Client: How does a binder grip a site where lysines lie right beside leucine, valine and alanine, so that charged and greasy groups need partners in the same small space? My target is a bacterial RES domain protein, and the binder is a nanobody.

Target: MLDPDNVPAVGPNERLSRFILTKRHVNQETKLPKADAFVPHPYDELSVTRDLDASEQEVWQAGHDVAQQRSKPLMGRCDVIAASYVGQKLKTVPDPVDGNPNHVNVALWPSDKPQQRLIALEIAAVATFVPTPTADLS

Starting nanobody: EVQLQESGGGLVQAGGSLRLSCAASGSLDNVLFLGWYRQAPGKQREVVAVISSDGRTLYVDSVKGRFTISRDNAKNTVYLQMNSLKPEDTAVYYCNVEFEGPDGREEWGKGTLVTVSS

Here is the predicted structure of the unmutated complex.
């Protein structure tokens, strides 16, 4: 995990993980991500976790912590390369928080909600769903 | 080719204000983001404030409510108004432009030092 007091800028090739806490965010038959996973509701911000200086176990632990805080299951994560957000004219901003120094805010969403949804659809189309490992069923 | 020149840095006491200016030479057509970044000694360069081509703004949490980014298209200049300055704001402040395009081209200014004394 990164040093929360001194984190680097997000590189264009970094993998950013969006944790999935509800089945409705992924098509259950195809396992393809849905736009709903990437809508920045309600605060026009989208929280993701970067994998720089983080093991797979550390990334999953961040997802587990988010799921516990919201009293929801951790279904998996949707991985997107940072450049895909920038290509949608969004900004990937390091935003370390207590317990997750690798937290990133995807910011500068347009205020228009239908436009946000079109962007979310484009991001979902390039995202890869990774289900939670079976050992993490508690 | 675009060149960026910062000005307005200096020494100020805590609680004071400064206004940074960044004048651009050349075309700002196809600009995606204009922004201010800062780098304190021994630390990575961090975002301070960004303004998109359509006027949306972003601030790092530590400066929200204290700093304001703005642009003047007629003068080809971006500003950072810094109020209620703290010693933690001491850094070299850099202007940056990111352009639309396949290579993600960006340009940086040379920086202006801001020192906030306690």
């Amino acid at each position: 995990m990164l040093d929360p007091d001194n984190v680097p800028a997000v590189g264009p090739n970094e993998r950013l993980s969006r944790f999935i806490l509800t089945k409705r965010h992924v098509n259950q038959e195809t396992k393809l991500p849905k736009a709903d996973a990437f809508v920045p509701h309600p605060y026009d911000e989208l929280s993701v976790t970067r994998d720089l200086d983080a093991s797979e176990q550390e990334v999953w632990q961040a997802g587990h912590d988010v799921a516990q805080q919201r009293s929801k299951p951790l279904m998996g994560r949707c991985d997107v390369i940072a450049a895909s957000y920038v290509g949608q004219k969004l900004k990937t901003v390091p935003d370390p928080v207590d317990g997750n120094p690798n937290h990133v805010n995807v910011a500068l969403w347009p205020s228009d909600k239908p436009q946000q949804r079109l962007i979310a659809l484009e991001i979902a189309a390039v995202a890869t769903f990774v289900p939670t490992p079976t050992a993490d069923l508690s | 080719e675009v060149q960026l020149q910062e000005s307005g840095g200096g020494l100020v006491q805590a609680g004071g204000s400064l206004r940074l200016s960044c004048a651009a030479s050349g075309s700002l057509d196809n600009v995606l983001f204009l922004g201010w970044y800062r780098q304190a000694p021994g630390k990575q360069r961090e975002v301070v404030a960004v303004i998109s081509s359509d006027g949306r703004t972003l601030y790092v949490d530590s400066v929200k409510g204290r700093f304001t980014i703005s642009r003047d298209n007629a003068k080809n200049t971006v500003y950072l108004q810094m109020n209620s300055l703290k010693p933690e704001d001491t850094a070299v402040y850099y202007c940056n432009v990111e352009f639309e395009g396949p290579d993600g081209r960006e340009e940086w200014g040379k920086g202006t030092l801001v020192t906030v004394s306690s």

Consultant: The starting design offers both kinds of chemistry. All structures and binding outcomes here are computed, with nothing measured. Residues are numbered sequentially along each chain, without an antibody scheme.

The nanobody's Phe33 rests against the target's Lys89, Leu90, Lys91 and Leu108. Its Glu100 forms a salt bridge with that Lys89, while its Glu98 and Tyr37 engage Lys91. CDR2 covers the target's Leu108 and its neighbours.

Client: What does L32A/L58I do, in CDR1 and CDR2?

Consultant: It gives a much poorer predicted binder, with no reliable placement on the target. The nanobody's Leu32 lies against target Lys89, and its Leu58 against target Val93, Ala107 and Leu108. Alanine shortens one side chain and isoleucine moves the other's branch toward the backbone. Either could spoil the fit, and the starting design remains the running best.

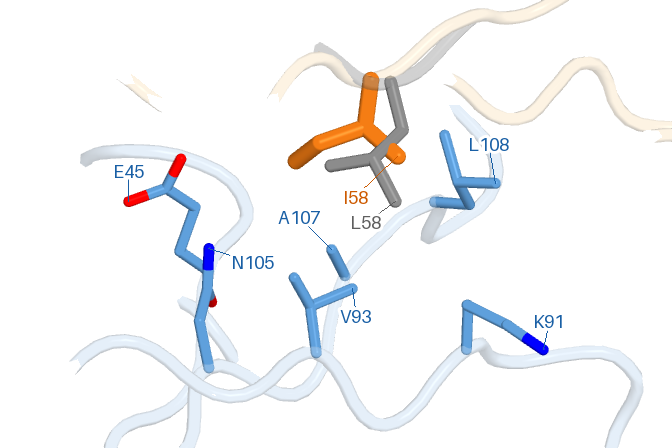
L58I near target Val93, Ala107 and Leu108, with the old side chain gray, the new one orange and target residues blue. The close-ups each come from a single predicted structure, whose polar contacts are dashed; the text follows the consensus of the predictions, so the two can differ.

Client: And L32F/F33D, both in CDR1?

Consultant: Predicted affinity falls sharply, and the complex becomes uncertain. Aspartate might seem a match for the target's lysines, but the ring it replaces touches their largely hydrocarbon side chains and two leucines. Putting a charge there is probably costly, though the bulkier residue at 32 may contribute.

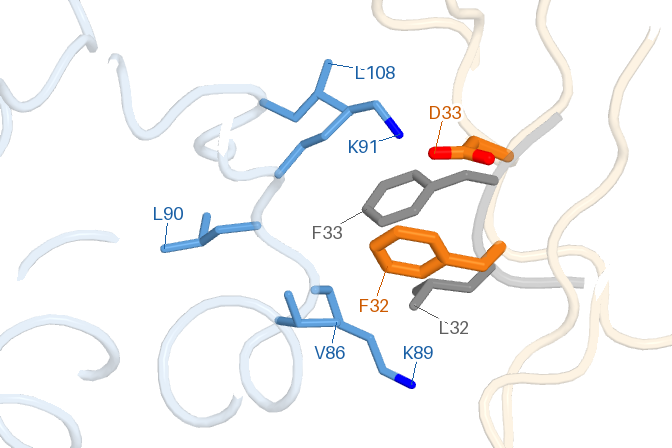
L32F/F33D beside target Lys89, Leu90, Lys91 and Leu108.

Client: What about G104F in CDR3?

Consultant: Predicted binding is stronger. Glycine has no lasting contact, whereas phenylalanine reaches Ala83 and Val86 on a target helix. Covering this nonpolar patch seems to outweigh some contacts lost elsewhere, including the hydrogen bond from the nanobody's Arg56 to the backbone of target Leu108. G104F joins the running best.

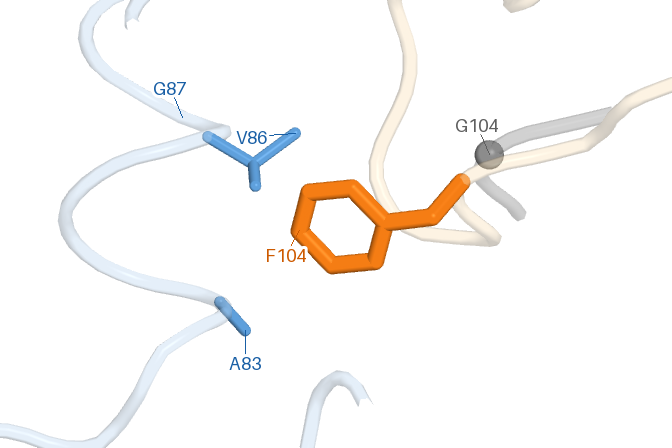
G104F with target Ala83, Val86 and Gly87.

Client: How does L32N/F33L/V50A/E100N fare, across all three CDRs?

Consultant: It is expected to be a far weaker binder, and no convincing complex emerges. The replacements remove the ring at 33, the leucine beside target Lys89 and the glutamate paired with that lysine. They also trim the nanobody's Val50, which only grazes the target. The blame cannot be divided among them.

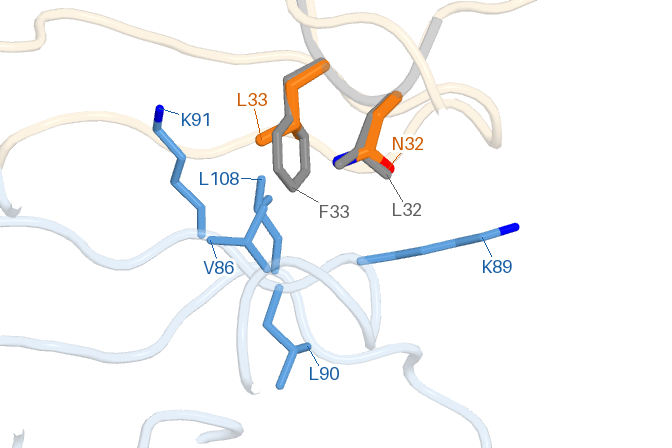
L32N/F33L near target Lys89, Lys91 and Leu108, with the variant laid onto the earlier pose.

Client: And R56N alone, in CDR2?

Consultant: Predicted affinity falls. In the running best, arginine donates a hydrogen bond to the backbone of target Trp109 and lies along Trp109, Pro110 and Ser111. The shorter asparagine only brushes this loop, so in this setting it seems to lack the reach. Arginine stays.

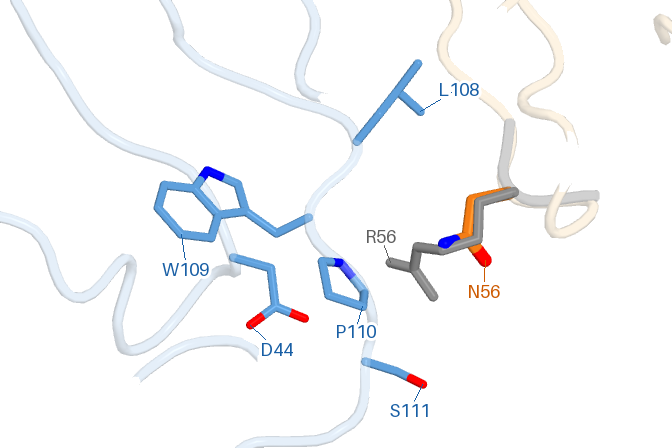
R56N beside target Leu108, Trp109, Pro110 and Ser111.

Client: What happens with S52N/D54E/R56N/L58M, all in CDR2?

Consultant: This is a better predicted binder, and it becomes the running best. Positions 52 and 54 previously have no steady contact. Now the nanobody's Asn52 hydrogen-bonds to the backbone of target Lys89 and touches Leu108. Its Glu54, one carbon longer than aspartate, forms a salt bridge with Lys89, and its unchanged Ser53 gains a hydrogen bond to that lysine too.

The new Met58 touches target Val93 as well as Ala107 and Leu108, and Asn56 now settles against target Leu108, Trp109 and Pro110. Since R56N alone is unfavorable, the gain presumably depends on its companions, though none can be singled out.

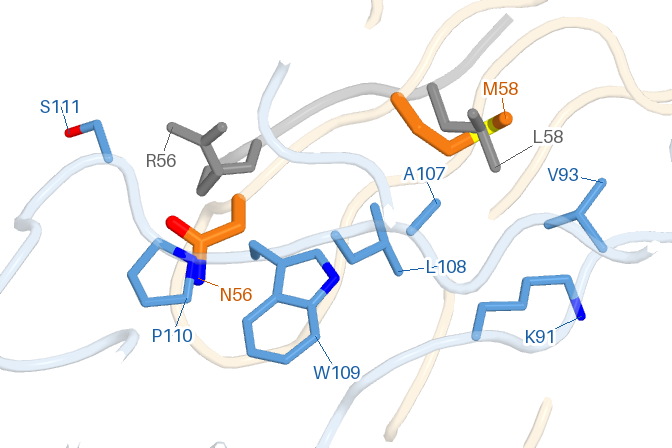
R56N/L58M with target Val93, Ala107, Leu108, Trp109 and Pro110.

Client: What about S53P/N56S in the same loop?

Consultant: Predicted binding is weaker, so neither is kept. Proline has no hydroxyl to bond with target Lys89, and serine at 56 keeps only a faint touch on target Leu108. The nanobody's Asn52 also loses its bond to the lysine's backbone, which suggests that these CDR2 contacts depend on a shared loop shape.

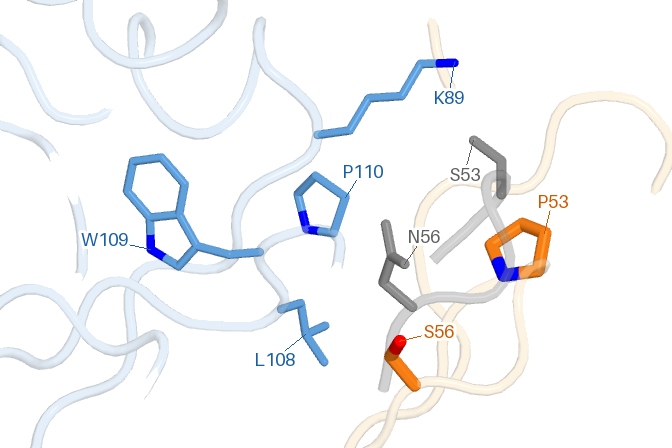
S53P/N56S near target Lys89, Leu108, Trp109 and Pro110.

Client: And L32I/F33L in CDR1?

Consultant: Predicted affinity drops steeply, with no dependable binding position. Both replacements stay hydrophobic, so greasiness alone is apparently insufficient. The nanobody's Phe33 spans target Val86, Lys89, Leu90, Lys91 and Leu108, and leucine may be unable to match its flat face. Isoleucine at 32 could also be at fault.

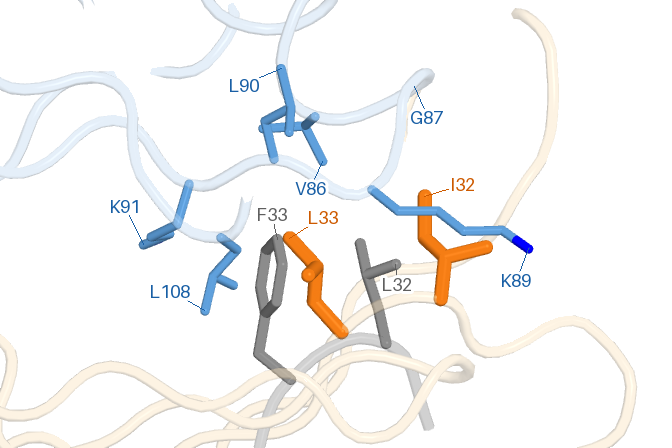
L32I/F33L with target Val86, Lys89, Leu90, Lys91 and Leu108.

Client: How does L32R/T57E/E98Y/E100Y do?

Consultant: It is a much poorer predicted binder, and its placement is unresolved. Arginine at 32 brings positive charge toward target Lys89, while tyrosine at 98 gives up the salt bridge to target Lys91. Both plausibly hurt. The nanobody's Thr57 and Glu100 are only marginal contacts in the running best, but their replacements cannot be cleared.

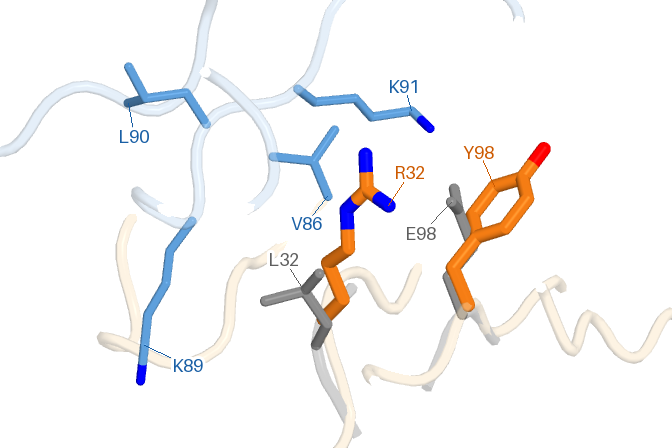
L32R/E98Y near target Lys89 and Lys91, with the variant laid onto the earlier pose.

Client: What does F33G/E54L do, in CDR1 and CDR2?

Consultant: Predicted binding is far weaker, and the nanobody shifts. Glycine scarcely reaches the target, and leucine at 54 loses the salt bridge to target Lys89. The hydrogen bonds from the nanobody's Asn52 and Ser53 go as well. Its Leu32 picks up target Val86, Leu90 and Lys91, former partners of the ring, without making up the loss.

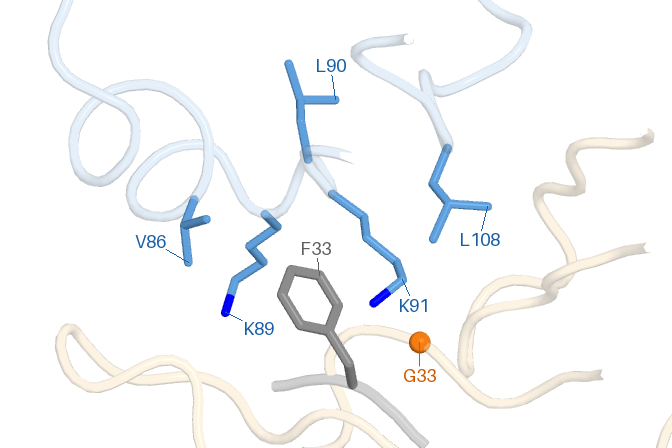
F33G with target Val86, Lys89, Leu90, Lys91 and Leu108.

Client: And L32A/N56Y?

Consultant: Predicted affinity is about the same, and the running best stands. Alanine gives up the contact with target Lys89, tyrosine meets the same target residues as asparagine, and the nanobody's Phe104 gains target Val10 and Ala82. Opposing effects could be cancelling, but Leu32 looks dispensable here. That casts some suspicion on L58I in the first step, although the background differs.

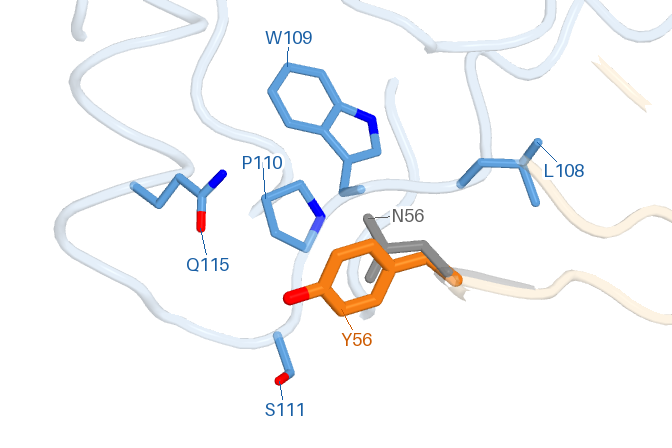
N56Y beside target Leu108, Trp109 and Pro110.

Client: What about F104W in CDR3?

Consultant: Predicted binding is essentially unchanged, so phenylalanine stays. In the running best it touches target Val86, while tryptophan also reaches Gly11, Pro12, Ala82 and Ala83. The patch accommodates either ring, and the contacts do not explain why wider coverage brings no gain.

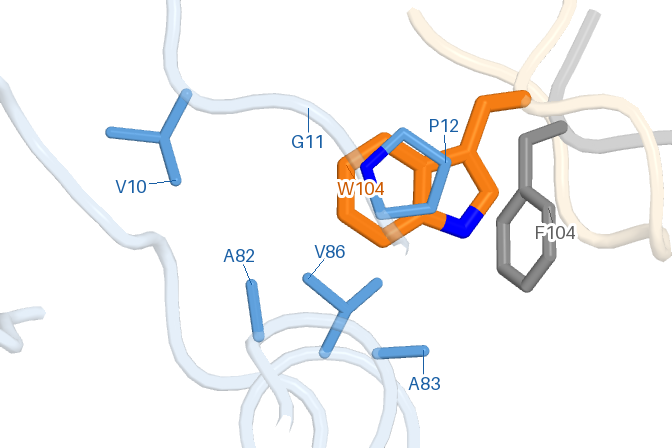
F104W with target Gly11, Pro12, Ala82, Ala83 and Val86.

Client: And F33W in CDR1?

Consultant: That is expected to be a much weaker binder, with no trustworthy pose. As a lone replacement, it shows that position 33 is sensitive in its own right. Tryptophan is aromatic too, so its size or shape probably conflicts with the space among target Val86, Lys89, Leu90, Lys91 and Leu108.

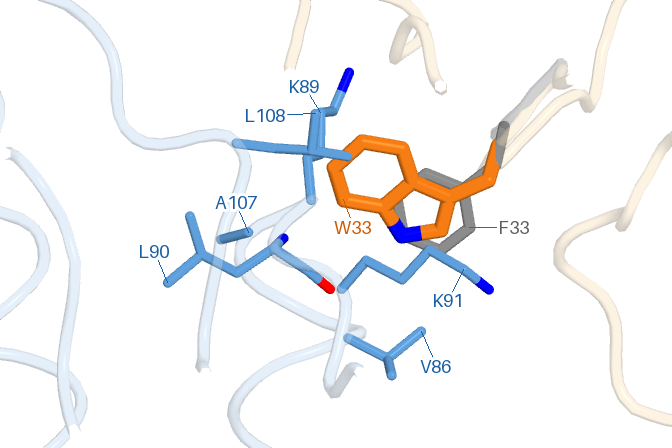
F33W near target Lys89, Lys91 and Leu108, with the variant laid onto the earlier pose.

Client: How about N56R/E100P, in CDR2 and CDR3?

Consultant: Predicted affinity falls, and both are set aside. Arginine bonds to the backbone of target Leu108 but no longer lies against Trp109. Proline removes a charge and a light contact near target Lys89, and may reshape CDR3. A salt bridge from the nanobody's Lys64 to target Glu45 also disappears. Either replacement could be responsible.

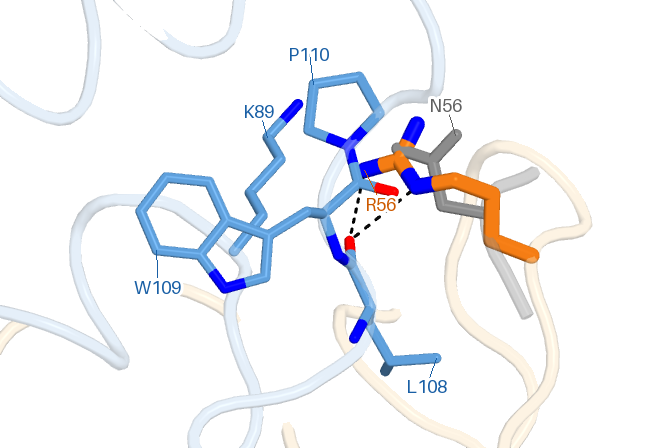
N56R with target Lys89, Leu108, Trp109 and Pro110.

Client: What comes of V50A/P102M, also in CDR2 and CDR3?

Consultant: It is a better predicted binder, and both enter the running best. Alanine keeps valine's contacts with target Lys91 and Leu108, while methionine reaches target Ala83, where proline has no steady contact. The nanobody's Asn52 gains a hydrogen bond to the backbone of target Leu108, and its Phe104 adds target Ala82. Closer seating of CDR2 and fuller coverage of the helix are both plausible causes.

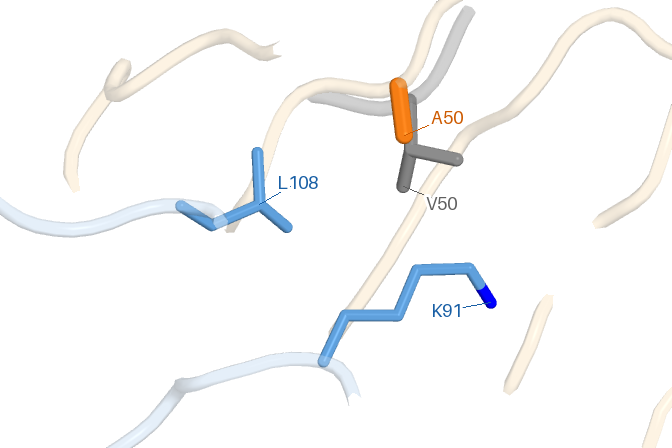
V50A beside target Lys91 and Leu108.

Client: And F33K/I51K/S53V/T57V, in CDR1 and CDR2?

Consultant: Predicted binding is much weaker, and the nanobody takes a different pose. Lysine at 33 ends up by target Pro42 and close to the like-charged Lys113. Valine at 53 lacks the hydroxyl for target Lys89, and positions 51 and 57 lose their light touch on target Leu108. Losing the ring while adding positive charge probably disfavors the original site.

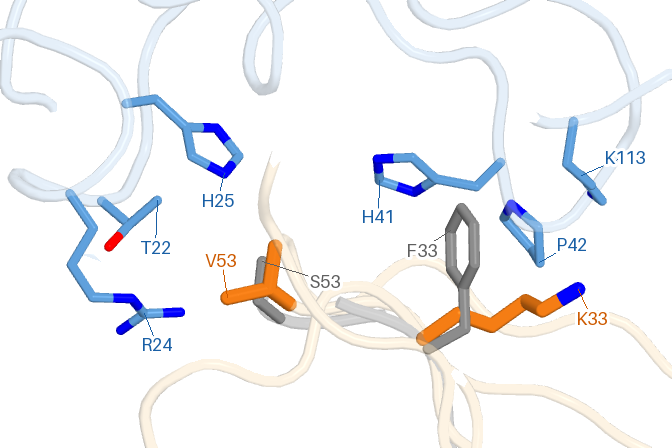
F33K/S53V near target Pro42 and Lys113, with the old binder laid onto the new pose.

Client: What about F33L/I51L/S53I/N56E?

Consultant: Predicted affinity falls a long way, and no credible complex forms. The ring at 33 is gone, as are the serine bonded to target Lys89 and the asparagine against target Leu108, Trp109 and Pro110. The result fits the other replacements at 33, though this step does not isolate that position.

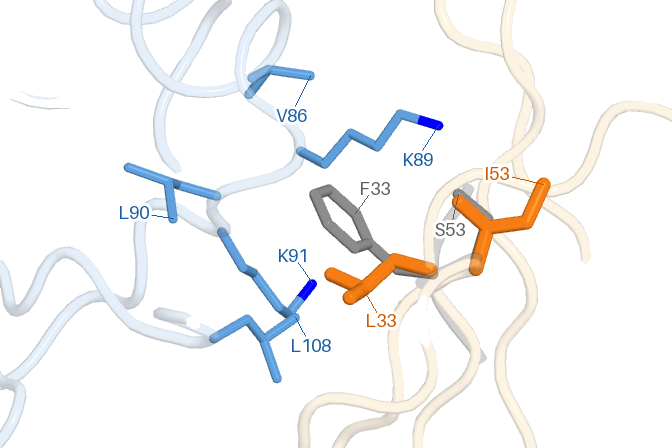
F33L/S53I near target Lys89, Lys91 and Leu108, with the variant laid onto the earlier pose.

Client: Which design is best overall?

Consultant: The one carrying V50A/S52N/D54E/R56N/L58M/P102M/G104F. It is a far better predicted binder than the start, and its interface is modelled with confidence.

Final nanobody: EVQLQESGGGLVQAGGSLRLSCAASGSLDNVLFLGWYRQAPGKQREVVAAINSEGNTMYVDSVKGRFTISRDNAKNTVYLQMNSLKPEDTAVYYCNVEFEGMDFREEWGKGTLVTVSS

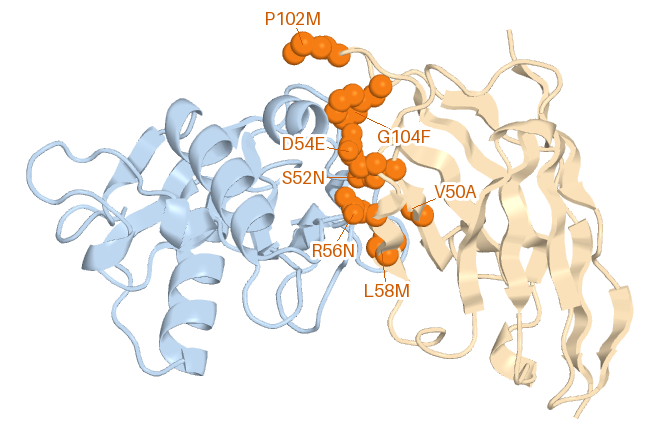
The final complex, with the target pale blue, the nanobody pale orange and side chains that differ from the start as orange spheres.

Client: So what does this target want from a binder?

Consultant: The predictions favor phenylalanine at nanobody position 33, set among target Val86, Lys89, Leu90, Lys91 and Leu108. Around it they favor polar and acidic partners for the lysines: the nanobody's Asn52, Ser53 and Glu54 for Lys89, and its Tyr37 and Glu98 for Lys91.

Target Leu108 and its neighbours suit a small Ala50, a flexible Met58 and a residue at 56 that can lie along the loop, with the choice depending on the rest of CDR2. The target helix around Ala83 and Val86 favors nonpolar cover from CDR3, with phenylalanine or tryptophan at 104, accompanied here by Met102.

Above all, the predictions argue against replacing Phe33, since every variant that does so is expected to bind far more weakly. Less firmly, because those replacements come in groups, they discourage adding positive charge near the target's lysines or removing the side chains that bond to them.